# Mutating a nanobody against a Pseudomonas HigB-like toxin

The target is a HigB-like toxin from Pseudomonas.

Target sequence: MLTSKSFKSKALKRLNSGDVSKVHPDHVEVIQDILAIMKATSALQDVDLPGMRLHSWKGGGDKKAKTWSLDVSGNFRLLFKHDKETGLFYDLDYDDPH

Starting nanobody, numbered sequentially rather than by an antibody scheme: QVQLVESGGGMVQPGGSLRLSCAASGFTVGSVIMSWVRRAPGKGPEWVSTIYTSGGYTSYADSVKGRFTISRDNAKNTLYLQMNSLKPEDTALYYCTAFILVVVVGVVRAMDYWGQGTQVTVSS

Every structure and binding outcome here is predicted by computation, and none is measured.

## Trial 1: Tyr52Phe/Tyr57Lys

Does binding rise after Tyr52Phe/Tyr57Lys, both in the binder's CDR2 loop?

Prediction: Yes, it is expected to rise. Phe52 sheds the tyrosine hydroxyl, still rests against the target's Val30 and Asp33, and adds contact with Glu29. Tyr57 lies against the target's Asp26, Glu29 and Val30; lysine gives up Val30 but forms a salt bridge to Asp26 and a backbone hydrogen bond to Glu29. A positive charge plausibly suits this acidic helix, though either mutation could supply the gain. The pair becomes the baseline.

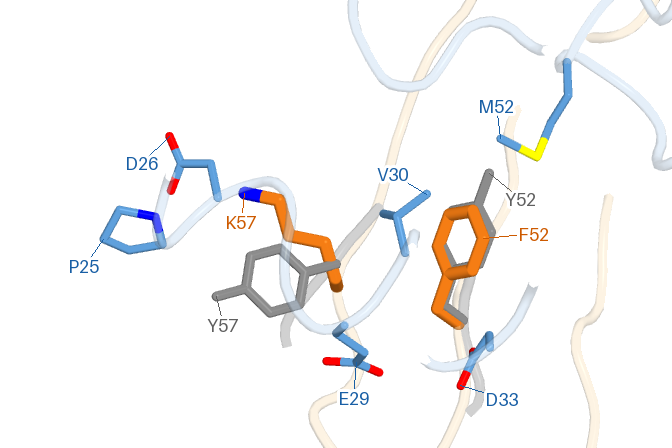
Tyr52Phe/Tyr57Lys near Asp26, Glu29, Val30 and Asp33, with old side chains gray, new ones orange and target residues blue. Each close-up shows one of several predicted models, with close polar atoms joined by dashes; the text goes by what most predictions agree on, which may be fewer bonds.

## Trial 2: Phe52Ile/Arg109Lys

What does Phe52Ile/Arg109Lys do to complex formation?

Prediction: Complex formation is predicted to be strongly disfavoured. In the baseline, Phe52 covers the target's Glu29, Val30 and Asp33, while Arg109 in CDR3 touches the target's Ala43 and forms a salt bridge with Asp46. The variant cannot be placed reliably, so its contacts are unknown. Keeping hydrophobicity and charge is apparently not enough: the flat ring, the longer reach of arginine, or both may matter. The baseline stays.

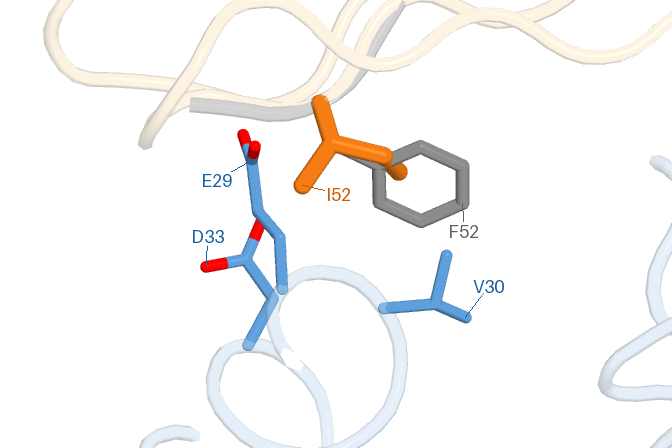
Phe52Ile, laid onto the baseline's pose, beside the target's Glu29, Val30 and Asp33.

## Trial 3: Lys57Ile/Arg109Leu

Would Lys57Ile/Arg109Leu make the nanobody bind any differently from the baseline?

Prediction: Yes, far more weakly, as modelled. Lys57 and Arg109 pair with the target's Asp26 and Asp46, respectively, and neither hydrocarbon replacement can form a salt bridge. No dependable arrangement of the complex emerges. Leaving both carboxylates without their partners is a likely cost, and the mutations are dropped.

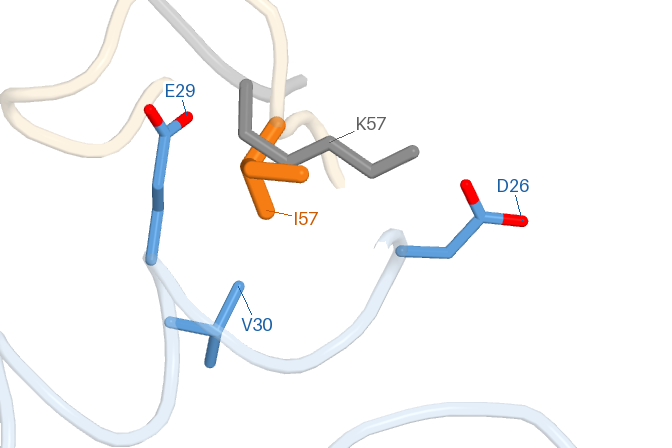
Lys57Ile with the target's Asp26, Glu29 and Val30.

## Trial 4: Thr50Arg/Leu101Tyr

Is binding stronger after Thr50Arg/Leu101Tyr?

Prediction: No, computed binding falls sharply. The binder's Thr50, in CDR2, only grazes the target's Pro50, and Leu101 in CDR3 leans on the target's Ile37. Both replacements are larger and might crowd the interface, but the variant's position is too uncertain to show a clash. Neither is kept.

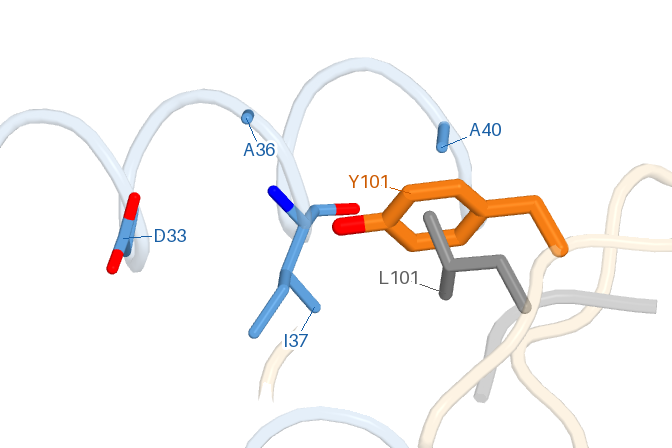
Leu101Tyr beside the target's Asp33, Ala36, Ile37 and Ala40.

## Trial 5: Phe52Tyr/Val108Pro

How does complex formation respond to Phe52Tyr/Val108Pro?

Prediction: It is expected to be heavily disfavoured. The hydroxyl returns to binder position 52, and proline replaces a CDR3 valine that contacts the target's Ala40 and hydrogen-bonds through its backbone to Thr41. Proline restricts the backbone and lacks an amide hydrogen, so it could upset that geometry. With no trustworthy model of the complex, this remains an inference. The baseline holds.

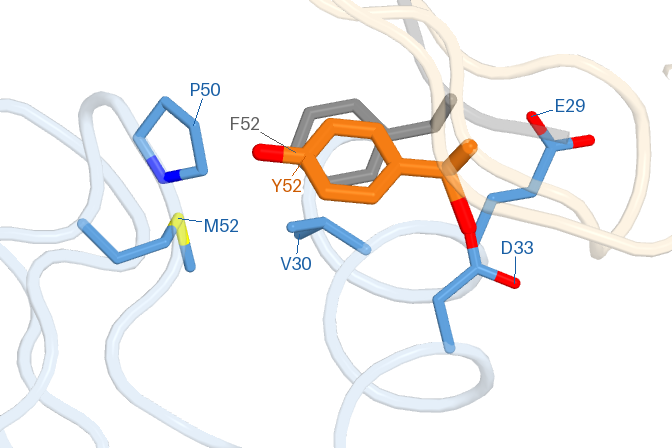
Phe52Tyr among the target's Glu29, Val30, Asp33, Pro50 and Met52.

## Trial 6: Ile33Leu/Arg109His

Would the nanobody hold its target any differently with Ile33Leu/Arg109His?

Prediction: Yes, it is predicted to bind much more weakly. The binder's Ile33, in CDR1, sits against the target's Asp33 and Leu49, and leucine branches at a different point. Histidine is shorter than arginine and mostly neutral, so it is probably a poor partner for the target's Asp46. The new contacts cannot be read with confidence, and the pair is set aside.

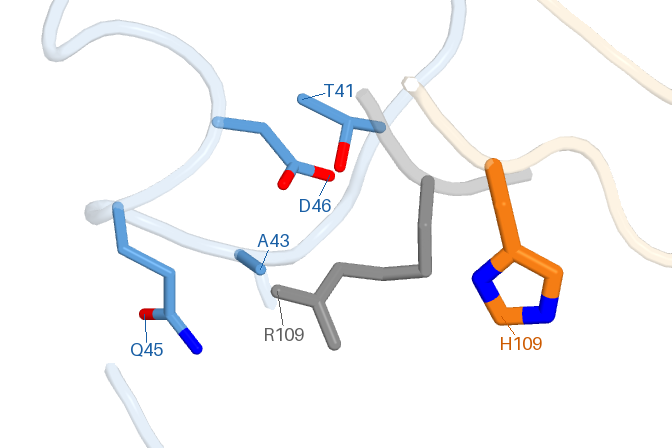
Arg109His near the target's Thr41, Ala43, Gln45 and Asp46.

## Trial 7: Gly56Arg/Arg109Glu

Does Gly56Arg/Arg109Glu raise binding?

Prediction: No, modelled binding drops steeply. Gly56 in CDR2 makes a backbone hydrogen bond to the target's Glu29, and arginine would allow that backbone less freedom. Glu109 puts a negative charge where the baseline meets the target's Asp46, which suggests repulsion. The variant finds no convincing placement to confirm either idea, and the baseline is unchanged.

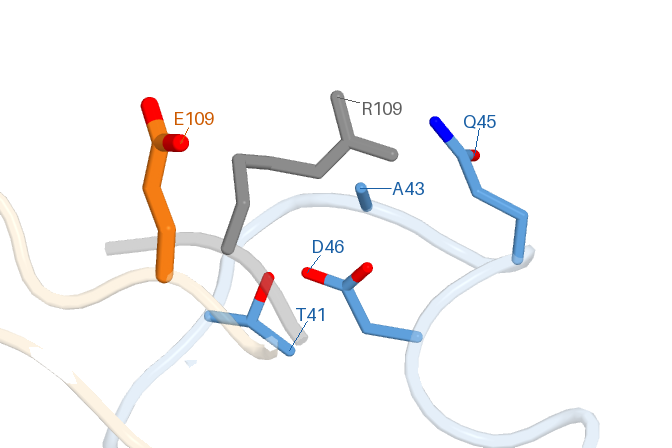
Arg109Glu with the target's Thr41, Ala43, Gln45 and Asp46.

## Trial 8: Leu101Ile/Val108Ile

What effect does Leu101Ile/Val108Ile have on complex formation?

Prediction: The complex is computed to be much less favoured. Binder residue 101 trades the target's Ile37 for Ala40. Residue 108 still touches Ala40 but loses its backbone hydrogen bond to Thr41, and the binder's Ser35 parts from the target's Pro50. Even modest changes in branching and size seem able to unseat CDR3. Both mutations are discarded.

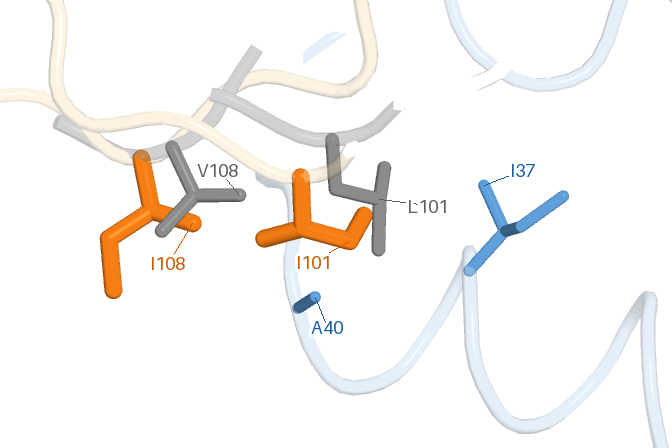
Leu101Ile/Val108Ile beside the target's Ile37 and Ala40.

## Trial 9: Phe52Ile/Arg109Asn

Would Phe52Ile/Arg109Asn change how tightly the nanobody binds?

Prediction: Yes, far weaker binding is expected. Isoleucine again removes the ring that lies over the target's Val30, while asparagine offers hydrogen bonding to the target's Asp46 without arginine's charge or length. The modelled complex is unreliable, and the two losses cannot be separated. The baseline stands.

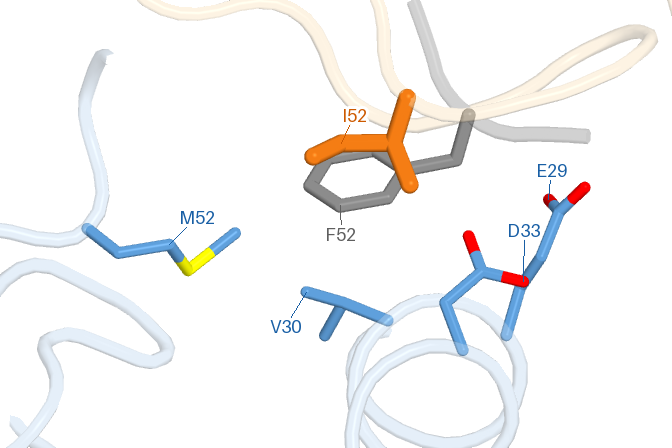
Phe52Ile near the target's Glu29, Val30, Asp33 and Met52.

## Trial 10: Phe99Asn/Ala110Val

Does binding go up with Phe99Asn/Ala110Val, both in CDR3?

Prediction: Yes, predicted binding goes up. Phe99 contacts the target's Ile37, Asp46 and Leu49, whereas Asn99 keeps only Leu49. Val110, like alanine, touches the target's Asp46 and makes a backbone hydrogen bond to it. The binder's Leu101 meanwhile moves from Ile37 to Ala40. These contacts do not explain the gain, although shrinking one side chain while enlarging another might let the loop settle better. This variant is the new baseline.

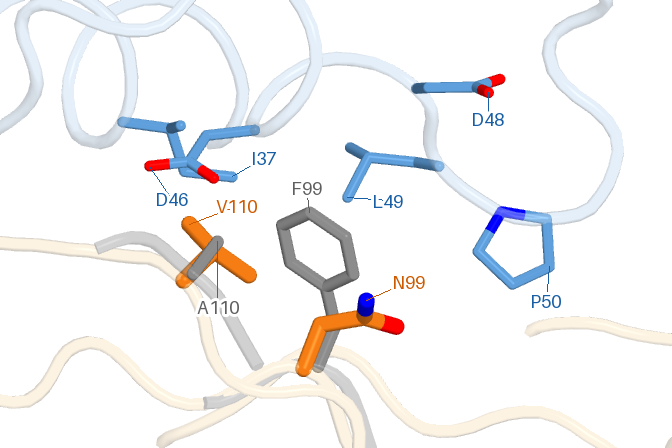
Phe99Asn/Ala110Val among the target's Ile37, Asp46, Asp48, Leu49 and Pro50.

## Trial 11: Ser35Asp/Arg109Pro

How does Ser35Asp/Arg109Pro affect formation of the complex?

Prediction: Formation is predicted to be strongly disfavoured. The small Ser35 in CDR1 fits against the target's Pro50, where an aspartate may be costly to bury. Proline at binder position 109 cannot pair with the target's Asp46 and also constrains the loop. No credible bound structure results, and neither mutation is carried forward.

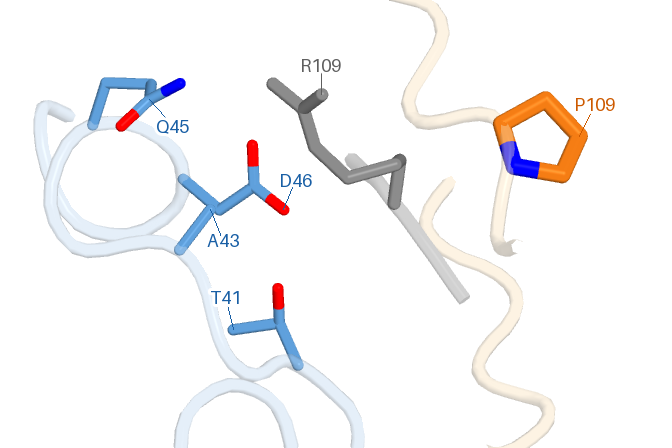
Arg109Pro, superimposed on the baseline's pose, near the target's Thr41, Ala43, Gln45 and Asp46.

## Trial 12: Phe52Tyr/Gly56Leu

Would Phe52Tyr/Gly56Leu bind any differently from the baseline?

Prediction: Yes, much more weakly, by computation. Tyr52 keeps the target's Val30 and Asp33 but loses Glu29, and Leu56 merely brushes that glutamate. Backbone hydrogen bonds to Glu29 vanish from binder positions 53, 55 and 56. The binder's Ser54 gains a hydrogen bond to Glu29, and its Lys57 reaches Val30 and the backbone of Asp26, apparently without compensating. The CDR2 backbone's grip on Glu29 thus seems important, and the baseline is retained.

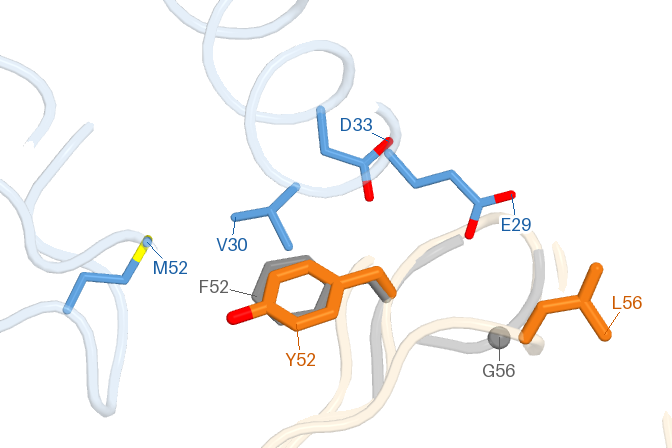
Phe52Tyr/Gly56Leu beside the target's Glu29, Val30, Asp33 and Met52.

## Trial 13: Ile33Leu/Arg109Ser

Does binding increase after Ile33Leu/Arg109Ser?

Prediction: No, it is expected to fall a long way. The binder's Leu33 loses isoleucine's contact with the target's Asp33 and only skims Leu49. Ser109 hardly reaches the target's Thr41 and Asp46, so the salt bridge and the Ala43 contact are gone. This fits a need for length and charge at 109, though Leu33 may share the blame. The pair is dropped.

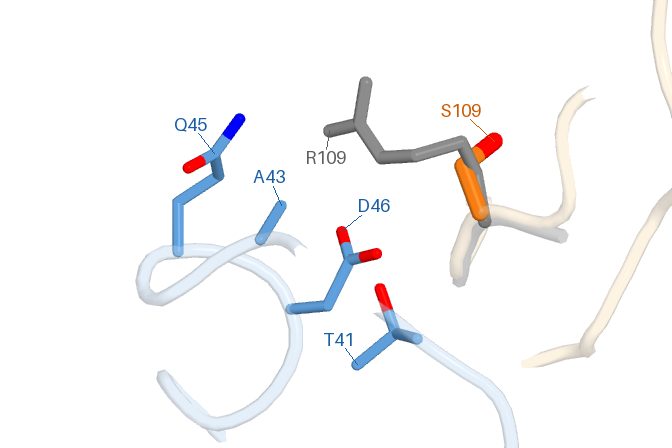
Arg109Ser with the target's Thr41, Ala43, Gln45 and Asp46.

## Trial 14: Phe52Ile/Val108Ile

What happens to complex formation with Phe52Ile/Val108Ile?

Prediction: It is modelled as far less favourable. The ring facing the target's Glu29, Val30 and Asp33 is removed, and the side chain against Ala40 grows. The variant has no well-defined bound position. Since Arg109 is intact, these two hydrophobic swaps together appear sufficient for a large loss. The baseline remains.

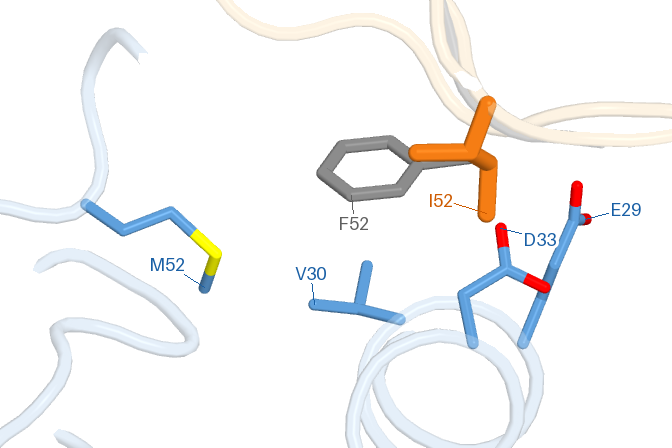
Phe52Ile, overlaid on the baseline's pose, with the target's Glu29, Val30, Asp33 and Met52.

## Trial 15: Thr53Ser/Lys57Tyr

Would Thr53Ser/Lys57Tyr alter the nanobody's hold on the target?

Prediction: Yes, the predicted hold is far weaker. Ser53 in CDR2 preserves threonine's hydrogen bonds to the target's Asp33 but, lacking the methyl group, no longer nestles against it. Its backbone bond to Glu29 also goes. Tyr57 keeps a backbone bond to Glu29 yet lies against the target's Asp26 and Val30 instead, and the binder's Phe52 and Gly55 let go of Glu29.

In this baseline Lys57 no longer shows a salt bridge to Asp26, so a loosened grip on Glu29 is the likelier explanation. Neither mutation is kept.

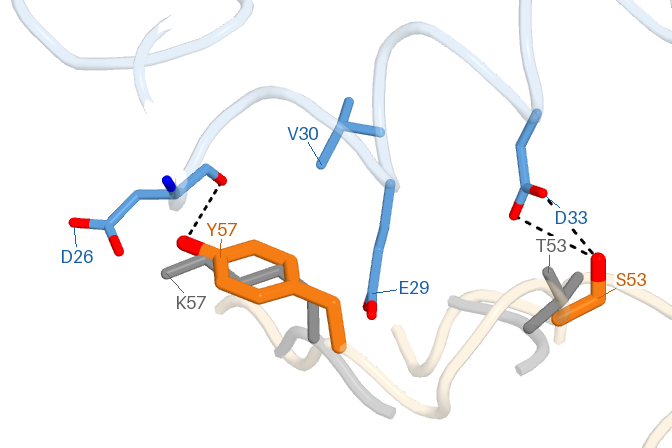
Thr53Ser/Lys57Tyr near the target's Asp26, Glu29, Val30 and Asp33.

## Trial 16: Gly55Arg/Val110Asn

Does binding rise after Gly55Arg/Val110Asn?

Prediction: Yes, computed binding rises. Arg55 in CDR2 keeps glycine's backbone hydrogen bond to the target's Glu29 and forms no salt bridge, though its charge may suit the acidic surroundings. Asn110 retains valine's contacts with the target's Asp46, adds a hydrogen bond to that residue's backbone, and touches Ile37. The amide offers the more visible explanation, but neither mutation is tested alone. Both enter the baseline.

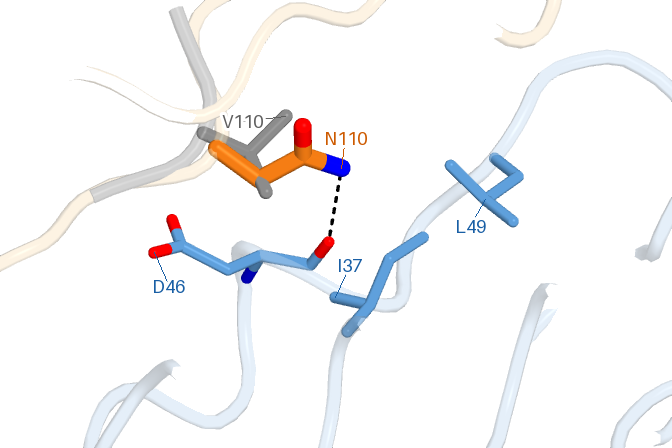
Val110Asn beside the target's Ile37, Asp46 and Leu49.

## Trial 17: Ser35Asn/Arg109Asn

What does Ser35Asn/Arg109Asn mean for complex formation?

Prediction: Complex formation is expected to be greatly disfavoured. Asn35 adds bulk where serine meets the target's Pro50, and Asn109 removes the charge that pairs with the target's Asp46. Either could be harmful, but the placement is too doubtful to reveal new contacts. The baseline stays as it is.

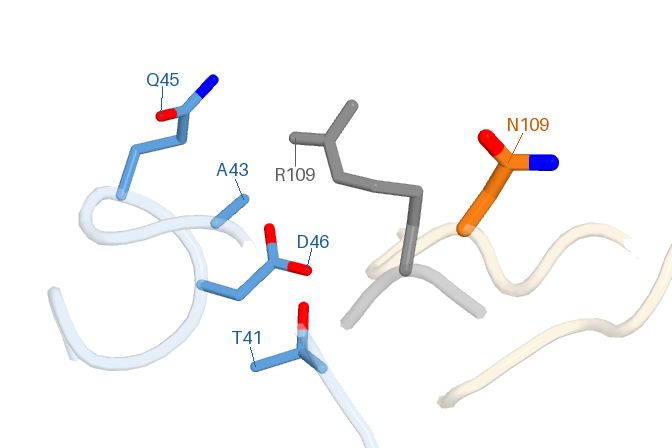
Arg109Asn, laid onto the baseline's pose, near the target's Thr41, Ala43, Gln45 and Asp46.

## What this target wants from a binder

The best design is that of trial 16, carrying Tyr52Phe/Gly55Arg/Tyr57Lys/Phe99Asn/Ala110Asn. It is predicted to bind far better than the starting nanobody, and its interface is modelled with confidence.

Final sequence: QVQLVESGGGMVQPGGSLRLSCAASGFTVGSVIMSWVRRAPGKGPEWVSTIFTSRGKTSYADSVKGRFTISRDNAKNTLYLQMNSLKPEDTALYYCTANILVVVVGVVRNMDYWGQGTQVTVSS

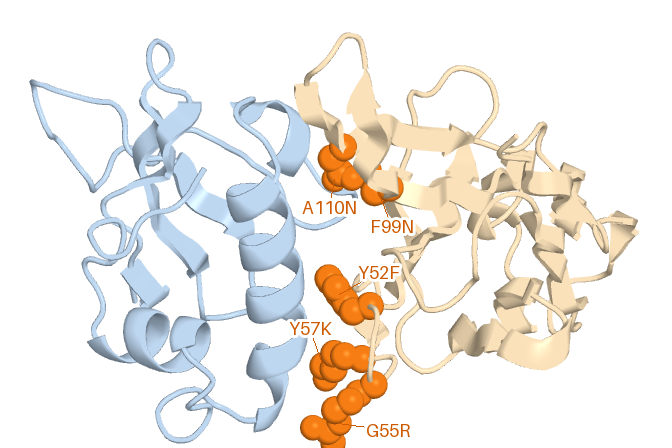
The whole final complex, with the target pale blue, the binder pale orange and side chains that differ from the start as orange spheres.

The predictions favour a CDR2 that grips the target's acidic helix, with the backbone of binder residues 53 to 57 hydrogen-bonding to Glu29. They prefer phenylalanine at 52, against the target's Glu29, Val30, Asp33 and Met52, and threonine at 53, bonded to Asp33. Glycine is favoured at binder position 56, with positive side chains at 55 and 57.

In CDR3 they favour a second anchor around the target's Asp46, where Arg109 supplies a salt bridge and Asn110 supplies hydrogen bonds. The binder's aliphatic Leu101 and Val108 cover the target's Ala40, and position 99, beside the target's Leu49, need not be aromatic. Elsewhere, the binder's Ile33 meets the target's Asp33, while its small Ser35 and framework Trp47 rest on the target's Pro50.

Because the mutations all come in pairs, each single-position preference is an inference. Even so, every variant that replaces Arg109, even with lysine, is predicted to bind far worse, as is every one that replaces Phe52 or Val108. The predictions also weigh against larger side chains at binder positions 35 and 56, and against changes that pull the CDR2 backbone away from the target's Glu29.